The target is a bacterial TIGR00725 family protein.

Target sequence: MKPETSSQRRRVIGVMGGARVSVEVENLAEELGRAIAGSGWVLLSGGRPAGVMQAASRGAAAAGGLVVGILPGRDPDDCAAGVTIAVATGLGDGRNLVNVLSADVVVALPGGAGTMSEVALAVKNRRPLVLLGNDPGPLVAAAEQAGRVRRAATVEQALEHIHELLGQ

Starting binder: SKLYEKLSSELEKRFEENPDKIDDDFLDKVIELYEYADEYVDEHPDASDEEELAVADEFLAKLNA

The two are predicted to dock like this:
């Protein structure tokens, strides 16, 4: 008999995006965070009190959601407001792999180099990816052809893609 | 940031020139390159455009090695 694995664990939506972004992107991230929590999913992020990470955490917490922050440093108290479970890794950017592998679906908002490294990690590790207002160009072309990468202009569209990618 | 813009532009050119070479080895280099860039921006929030462009050339040289 094979060991049973648990399929009852909460579904995890990883939210990636820039530490320094426009107010419009922050508003989008906050709306996304509220919607993730409202859908009963866990919000996962890099956990820092900056940009998309902070806005998404704030939105999910305001909706009563469970918020996990996977931090680059060693002190769990360095997390964004609204983080429920702070995981200190001490891995710096090496923690990005933990974020990507732990997400059932990754949602990437606009950002910089850190966000793009996470997009590349998702592609390499065949994780479902929703691009919300982000266009990484040809990096995602093969994964998009395969149906693992979806594009959204709104939070509503992003949620539709998440449901489909989760088989819900 | 000018560092991110320069790296992304150069990577896009390479994707277009060699679309069949987007494999795991190339993705590893892209990940490493963007992680170097991310660390630089975090450590140098006040870097000038000129400083960022010079660092971009340095990081791109690592990709070519």
């Amino acid at each position: 008999m094979k060991p049973e694995t648990s399929s009852q664990r909460r579904r995890v939506i990883g939210v990636m995006g820039g530490a320094r972004v426009s107010v419009e992107v922050e508003n989008l991230a906050e709306e996304l965070g509220r919607a993730i929590a409202g859908s009963g999913w866990v919000l996962l992020s890099g956990g820092r009190p900056a940009g998309v990470m902070q806005a998404a955490s704030r939105g999910a917490a305001a909706a009563g959601g469970l918020v996990v922050g996977i931090l680059p440093g060693r002190d769990p108290d360095d997390c964004a407001a609204g983080v429920t479970i702070a995981v200190a890794t001490g891995l710096g950017d090496g923690r990005n792999l933990v974020n990507v592998l732990s997400a059932d679906v990754v949602v990437a908002l606009p950002g910089g180099a850190g966000t793009m490294s996470e997009v590349a990690l998702a592609v390499k590790n065949r994780r479902p990816l929703v691009l919300l207002g982000n266009d990484p160009g040809p990096l995602v072309a093969a994964a998009e052809q395969a149906g693992r990468v979806r594009r959204a202009a709104t939070v509503e569209q992003a949620l539709e893609h998440i449901h489909e990618l989760l088989g819900q | 940031s000018k560092l991110y813009e320069k790296l992304s532009s150069e990577l896009e050119k390479r994707f277009e020139e060699n679309p069949d070479k987007i494999d795991d080895d190339f993705l590893d280099k892209v990940i490493e390159l963007y992680e170097y860039a991310d660390e630089y921006v975090d450590e140098h929030p006040d870097a000038s455009d000129e400083e960022e462009l010079a660092v971009a050339d340095e990081f791109l040289a690592k990709l070519n090695a």

All structures and effects described here come from computation, and none was measured in an experiment.

## Y4N and A37H

In the binder's first helix, Y4 lies against the target's G112, A113 and M116, while A37 in the second helix grazes A113. What happens with Y4N and A37H together?

The pair is predicted to impair binding. N4 only brushes M116, H37 rests on A113, and the binder's F15 trades target L139 for A141 as its L11 reaches P138. Losing the ring may be costly, but the substitutions cannot be judged separately.

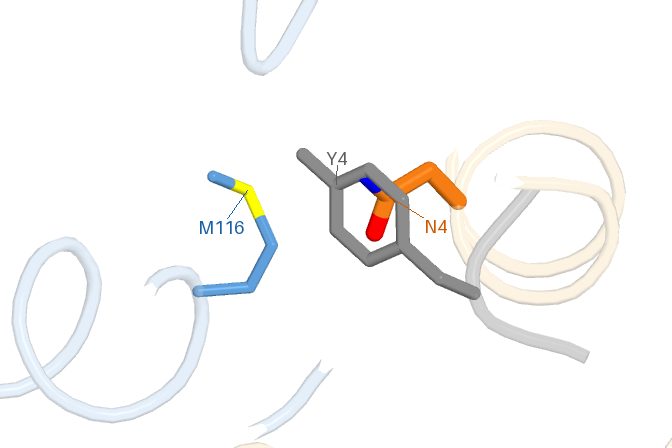
Y4N beside target M116, with the old binder overlaid on the new pose; close-ups show old side chains in gray, new ones in orange and target residues in blue. Here and below, any dashes link polar atoms that lie close in one sampled model; a bond that most other predictions lack is treated as absent in the text.

## D28E

D28, in the binder's second helix, forms a salt bridge with the target's K124. Does the extra length of D28E matter?

Predicted binding diminishes. E28 keeps the charge but hardly reaches K124, so aspartate may fit this spot more readily.

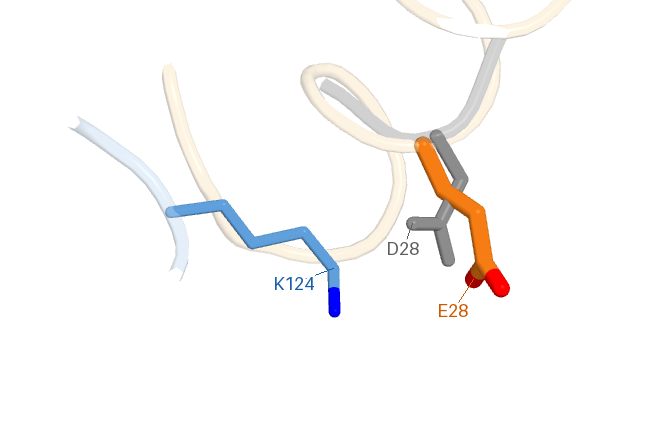
D28E with target K124.

## Y4R

What if Y4R puts a long, charged side chain where tyrosine covers the target's G112, A113 and M116?

This mutant is predicted to impair binding. R4 touches the same residues, though the binder's F15 loses target L139. A flexible cation probably suits this nonpolar patch less than a ring does.

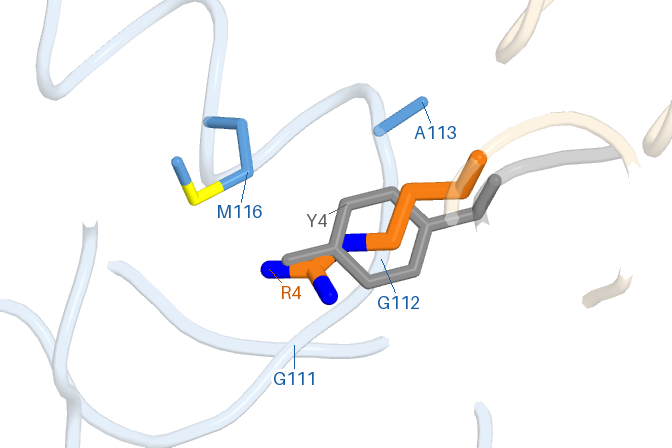
Y4R with target G111, G112, A113 and M116.

## V30L

V30, in the binder's second helix, just skims the target's A120. What does the larger side chain of V30L do?

It is predicted to diminish binding. L30 settles against target L139, a hydrophobic contact that does not explain the decline.

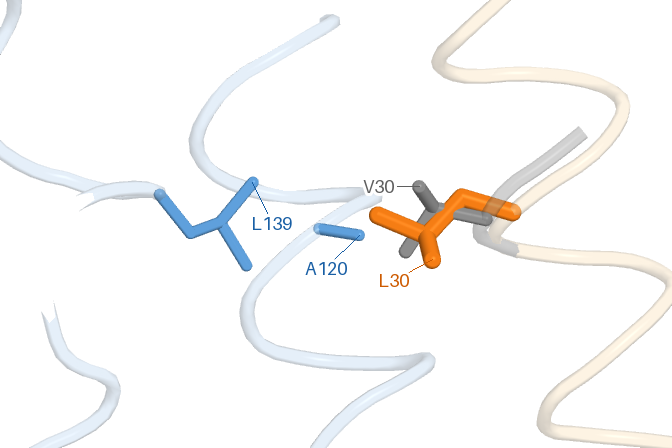
V30L with target A120 and L139.

## L27V and E39D

Along the binder's second helix, L27 leans on the target's K124, and E39 sits near the like-charged D93. Can both be shortened, with L27V and E39D?

The prediction is that binding is greatly impaired. V27 still meets K124 and D39 remains near D93, so the contacts reveal neither the cause nor which substitution is responsible.

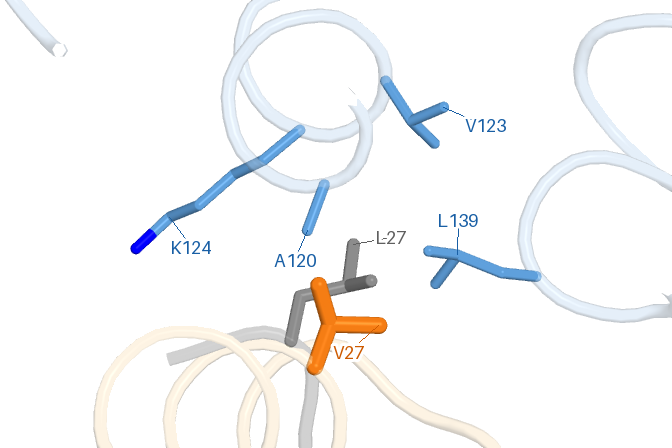
L27V with target A120, V123, K124 and L139.

## Y4F

Y4F removes only the hydroxyl from the ring lying on the target's G112, A113 and M116. Will so small a change register?

It is predicted to improve binding, and this mutant becomes the best design so far. F4 keeps the same partners. The patch seems to favor a ring with no polar group, perhaps because a hydroxyl pays for shedding water there.

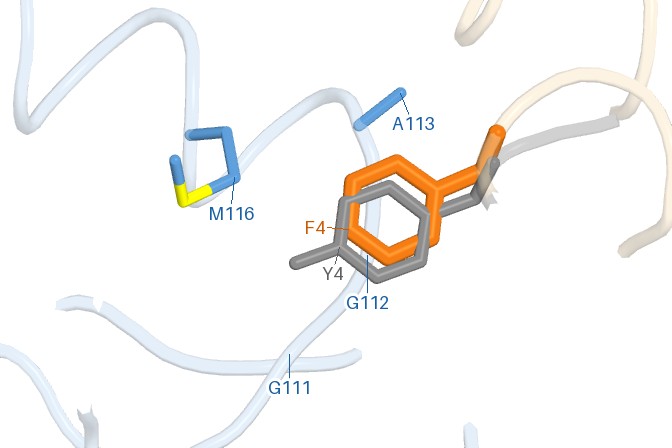
Y4F with target G111, G112, A113 and M116.

## E35D

The binder's E35, in the second helix, rests against the target's D93. How does E35D compare?

Predicted binding is essentially unchanged, and E35 stays. D35 gains a hydrogen bond to target S117 but brings its charge close to D93, effects that may cancel.

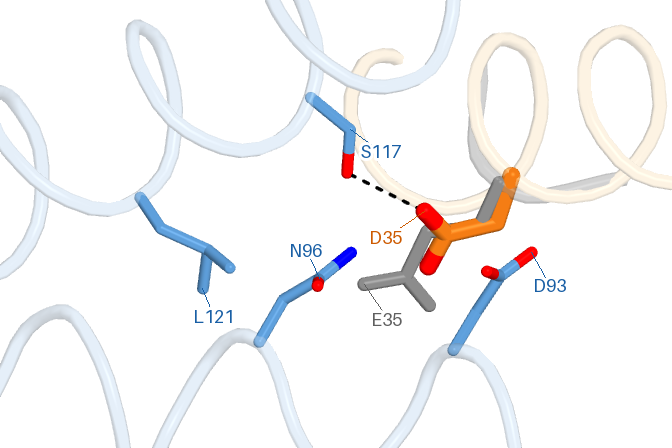
E35D with target D93, N96, S117 and L121.

## D28E and D38N

The binder's D28 pairs with target K124, while its D38 touches A113 and G114 near the negative D93. What comes of combining D28E with D38N?

Together they are predicted to diminish binding. N38 replaces the like-charge pairing with a hydrogen bond to D93, and this time E28 keeps the salt bridge, so the contacts offer no explanation. D28E was unfavorable alone and could be masking a benefit, but D38N is never tested by itself.

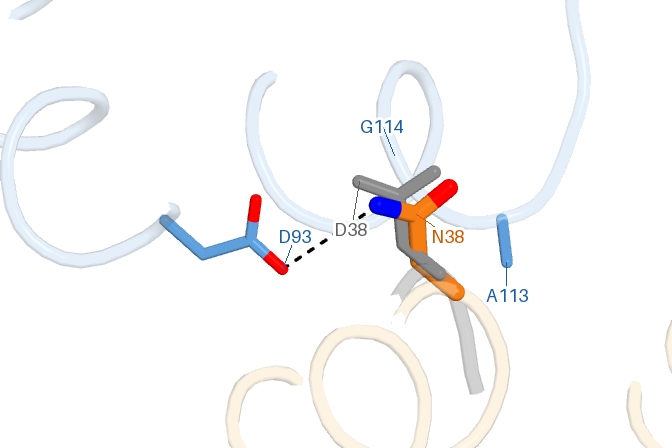
D38N with target D93, A113 and G114.

## I31V

I31, midway along the binder's second helix, nestles against the target's A120 and L121. What is the effect of removing one carbon with I31V?

The predicted effect is negligible, and I31 is kept. V31 reaches both residues, suggesting that a slightly smaller hydrophobic group suffices.

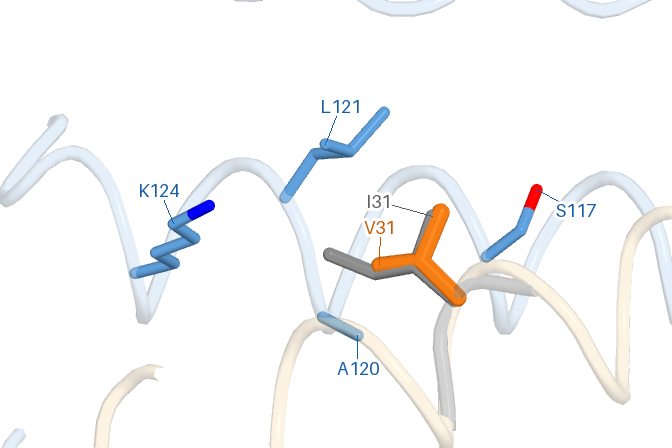
I31V with target S117, A120, L121 and K124.

## D24F and L27M

D24 and L27, early in the binder's second helix, both touch the target's K124. How do D24F and L27M fare together?

They are predicted to diminish binding sharply. F24 stays on K124, M27 turns to target A120, V123 and L139, and the binder's D28 packs less closely against the lysine. Removing an acid and loosening the fit around K124 may both contribute.

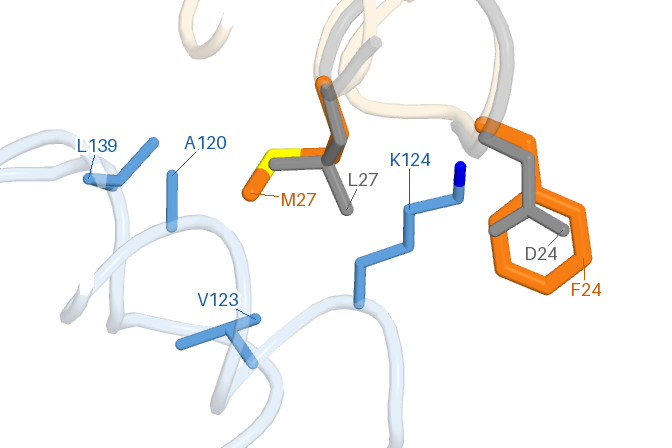
L27M and D24F with target A120, V123, K124 and L139.

## Y34W

Y34, in the binder's second helix, spans the target's A113, M116 and S117. What about a bigger ring, through Y34W?

Binding is predicted to be impaired. W34 has the same partners, but the binder's D28 loses its packing against target K124. The bulk may shift how the helix sits.

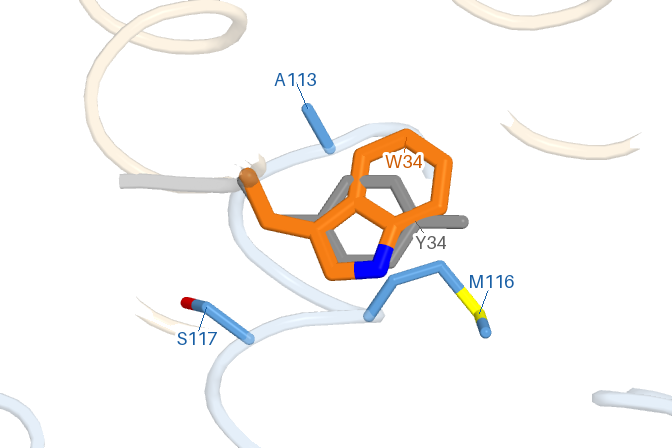
Y34W with target A113, M116 and S117.

## Y34T

And if Y34T puts a small side chain against those same target residues, A113, M116 and S117?

This substitution is predicted to impair binding. T34 retains the contacts, and the binder's L27 gains target L139, but threonine presumably covers less surface. With larger and smaller replacements both behind it, tyrosine looks well sized.

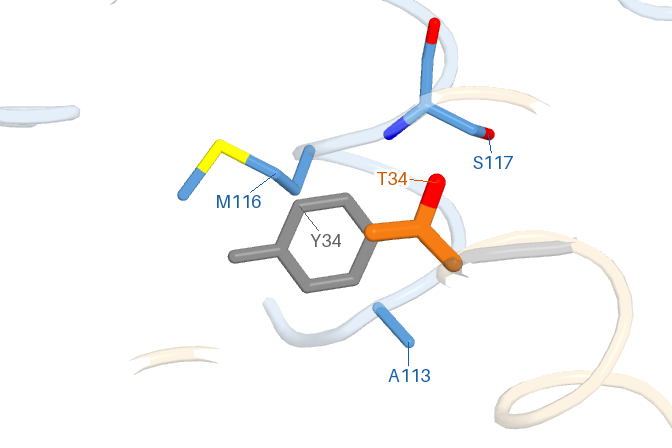
Y34T with target A113, M116 and S117.

## I31R

The binder's I31 sits on the target's A120 and L121. How does that surface respond to I31R?

A steep drop in binding is predicted. R31 keeps L121 but leaves A120 for S117. Since valine was tolerated, the likely trouble is a long, charged group on a nonpolar surface, near the target's positive K124.

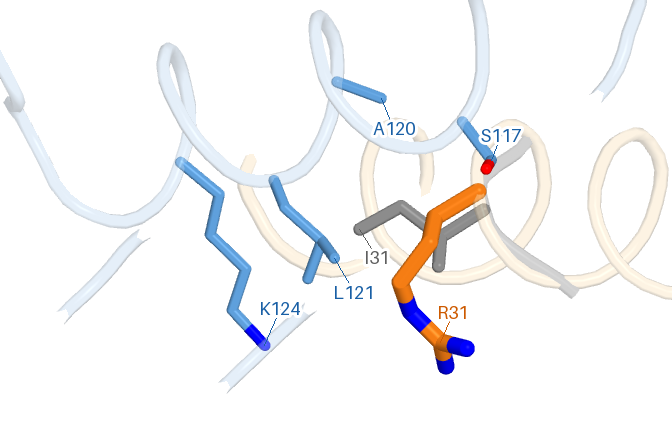
I31R with target S117, A120, L121 and K124.

## F4I

The binder's F4 covers target G112, A113 and M116. Is F4I, hydrophobic but not aromatic, an equal exchange?

The exchange is predicted to diminish binding. I4 loses M116, and the binder's E39 comes near the like-charged target D93. Hydrophobicity alone appears insufficient without the ring's reach.

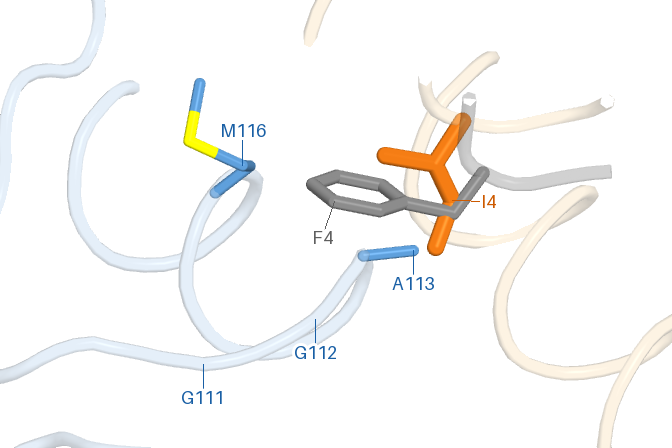
F4I with target G111, G112, A113 and M116.

## I22E

I22, in a binder loop, has no lasting contact with the target. Does adding a charge through I22E make a difference?

Predicted binding holds about level, and I22 remains. E22 merely grazes target V123 and A142, probably too lightly to matter.

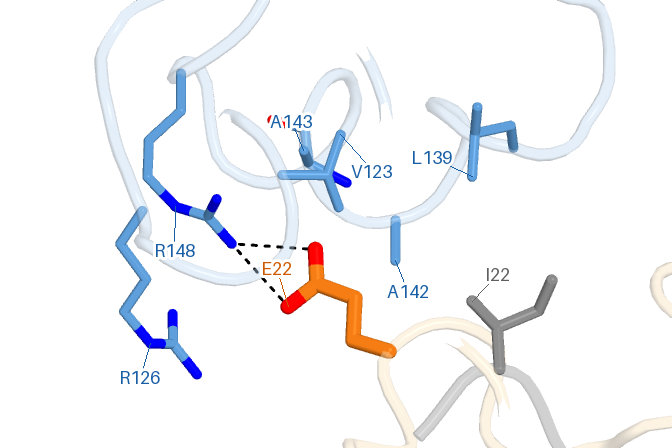
I22E with target V123, R126, L139, A142, A143 and R148.

## E12N

E12, in the binder's first helix, lies against P138 in the target. What follows from E12N?

It is predicted to boost binding and joins F4 in the best design so far. N12 stays on P138, and the binder's E16 now touches that proline too. A shorter, neutral side chain may sit more comfortably against its nonpolar ring.

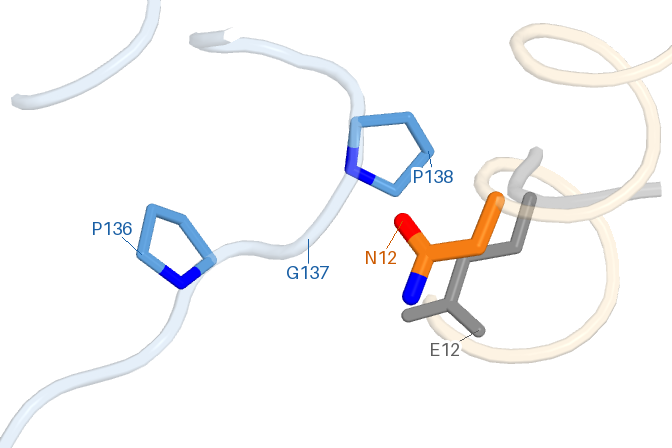
E12N with target P136, G137 and P138.

## S8F and L33I

Neither S8, in the binder's first helix, nor L33, in its second, makes steady contact with the target. What do S8F and L33I do together?

This mutant is predicted to improve binding, and both substitutions are kept. F8 reaches target M116 and P136, while I33 stays off the interface. The added hydrophobic packing is a plausible cause, though neither substitution is tested alone.

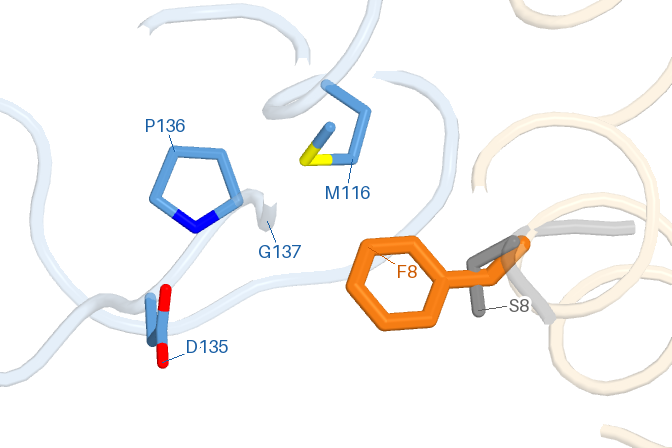
S8F with target M116, D135, P136 and G137.

## What this target wants

The best design overall carries Y4F, S8F, E12N and L33I. Its modelled interface is confident, and it is predicted to bind much better than the starting binder.

Final binder: SKLFEKLFSELNKRFEENPDKIDDDFLDKVIEIYEYADEYVDEHPDASDEEELAVADEFLAKLNA

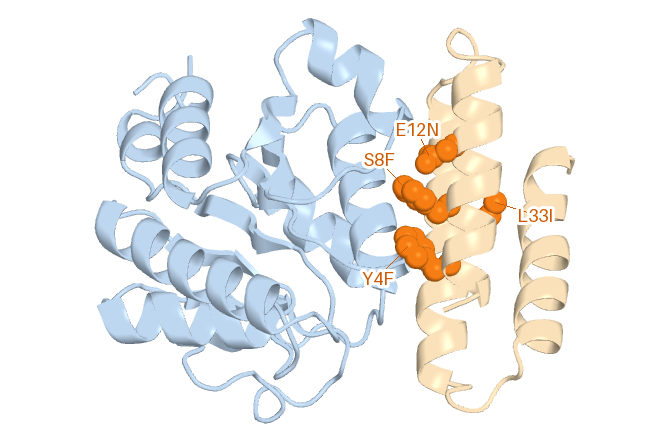
The final complex, with the target in pale blue, the binder in pale orange and side chains that differ from the start as orange spheres.

On the binder's first helix, the predictions favor phenylalanine at position 4, over the target's G112, A113 and M116, ahead of tyrosine, arginine or isoleucine. They prefer neutral asparagine to glutamate at 12, against target P138, where the binder's F15 and E16 also rest. Phenylalanine at 8, on target M116 and P136, is favored as part of a pair with I33.

On the second helix, they favor tyrosine at 34, over target A113, M116 and S117, and isoleucine or valine at 31, against A120 and L121. Around the target's K124, they support keeping the binder's D24, L27 and salt-bridging D28, although 24 and 27 change only in double mutants. Either acid serves at 35, and a neutral residue at 38 remains an open question.

The predictions argue against arginine on the nonpolar patches, tryptophan or threonine at 34, leucine at 30 and glutamate at 28. The gains come with changes to the first helix, while the second appears to leave little room for alteration.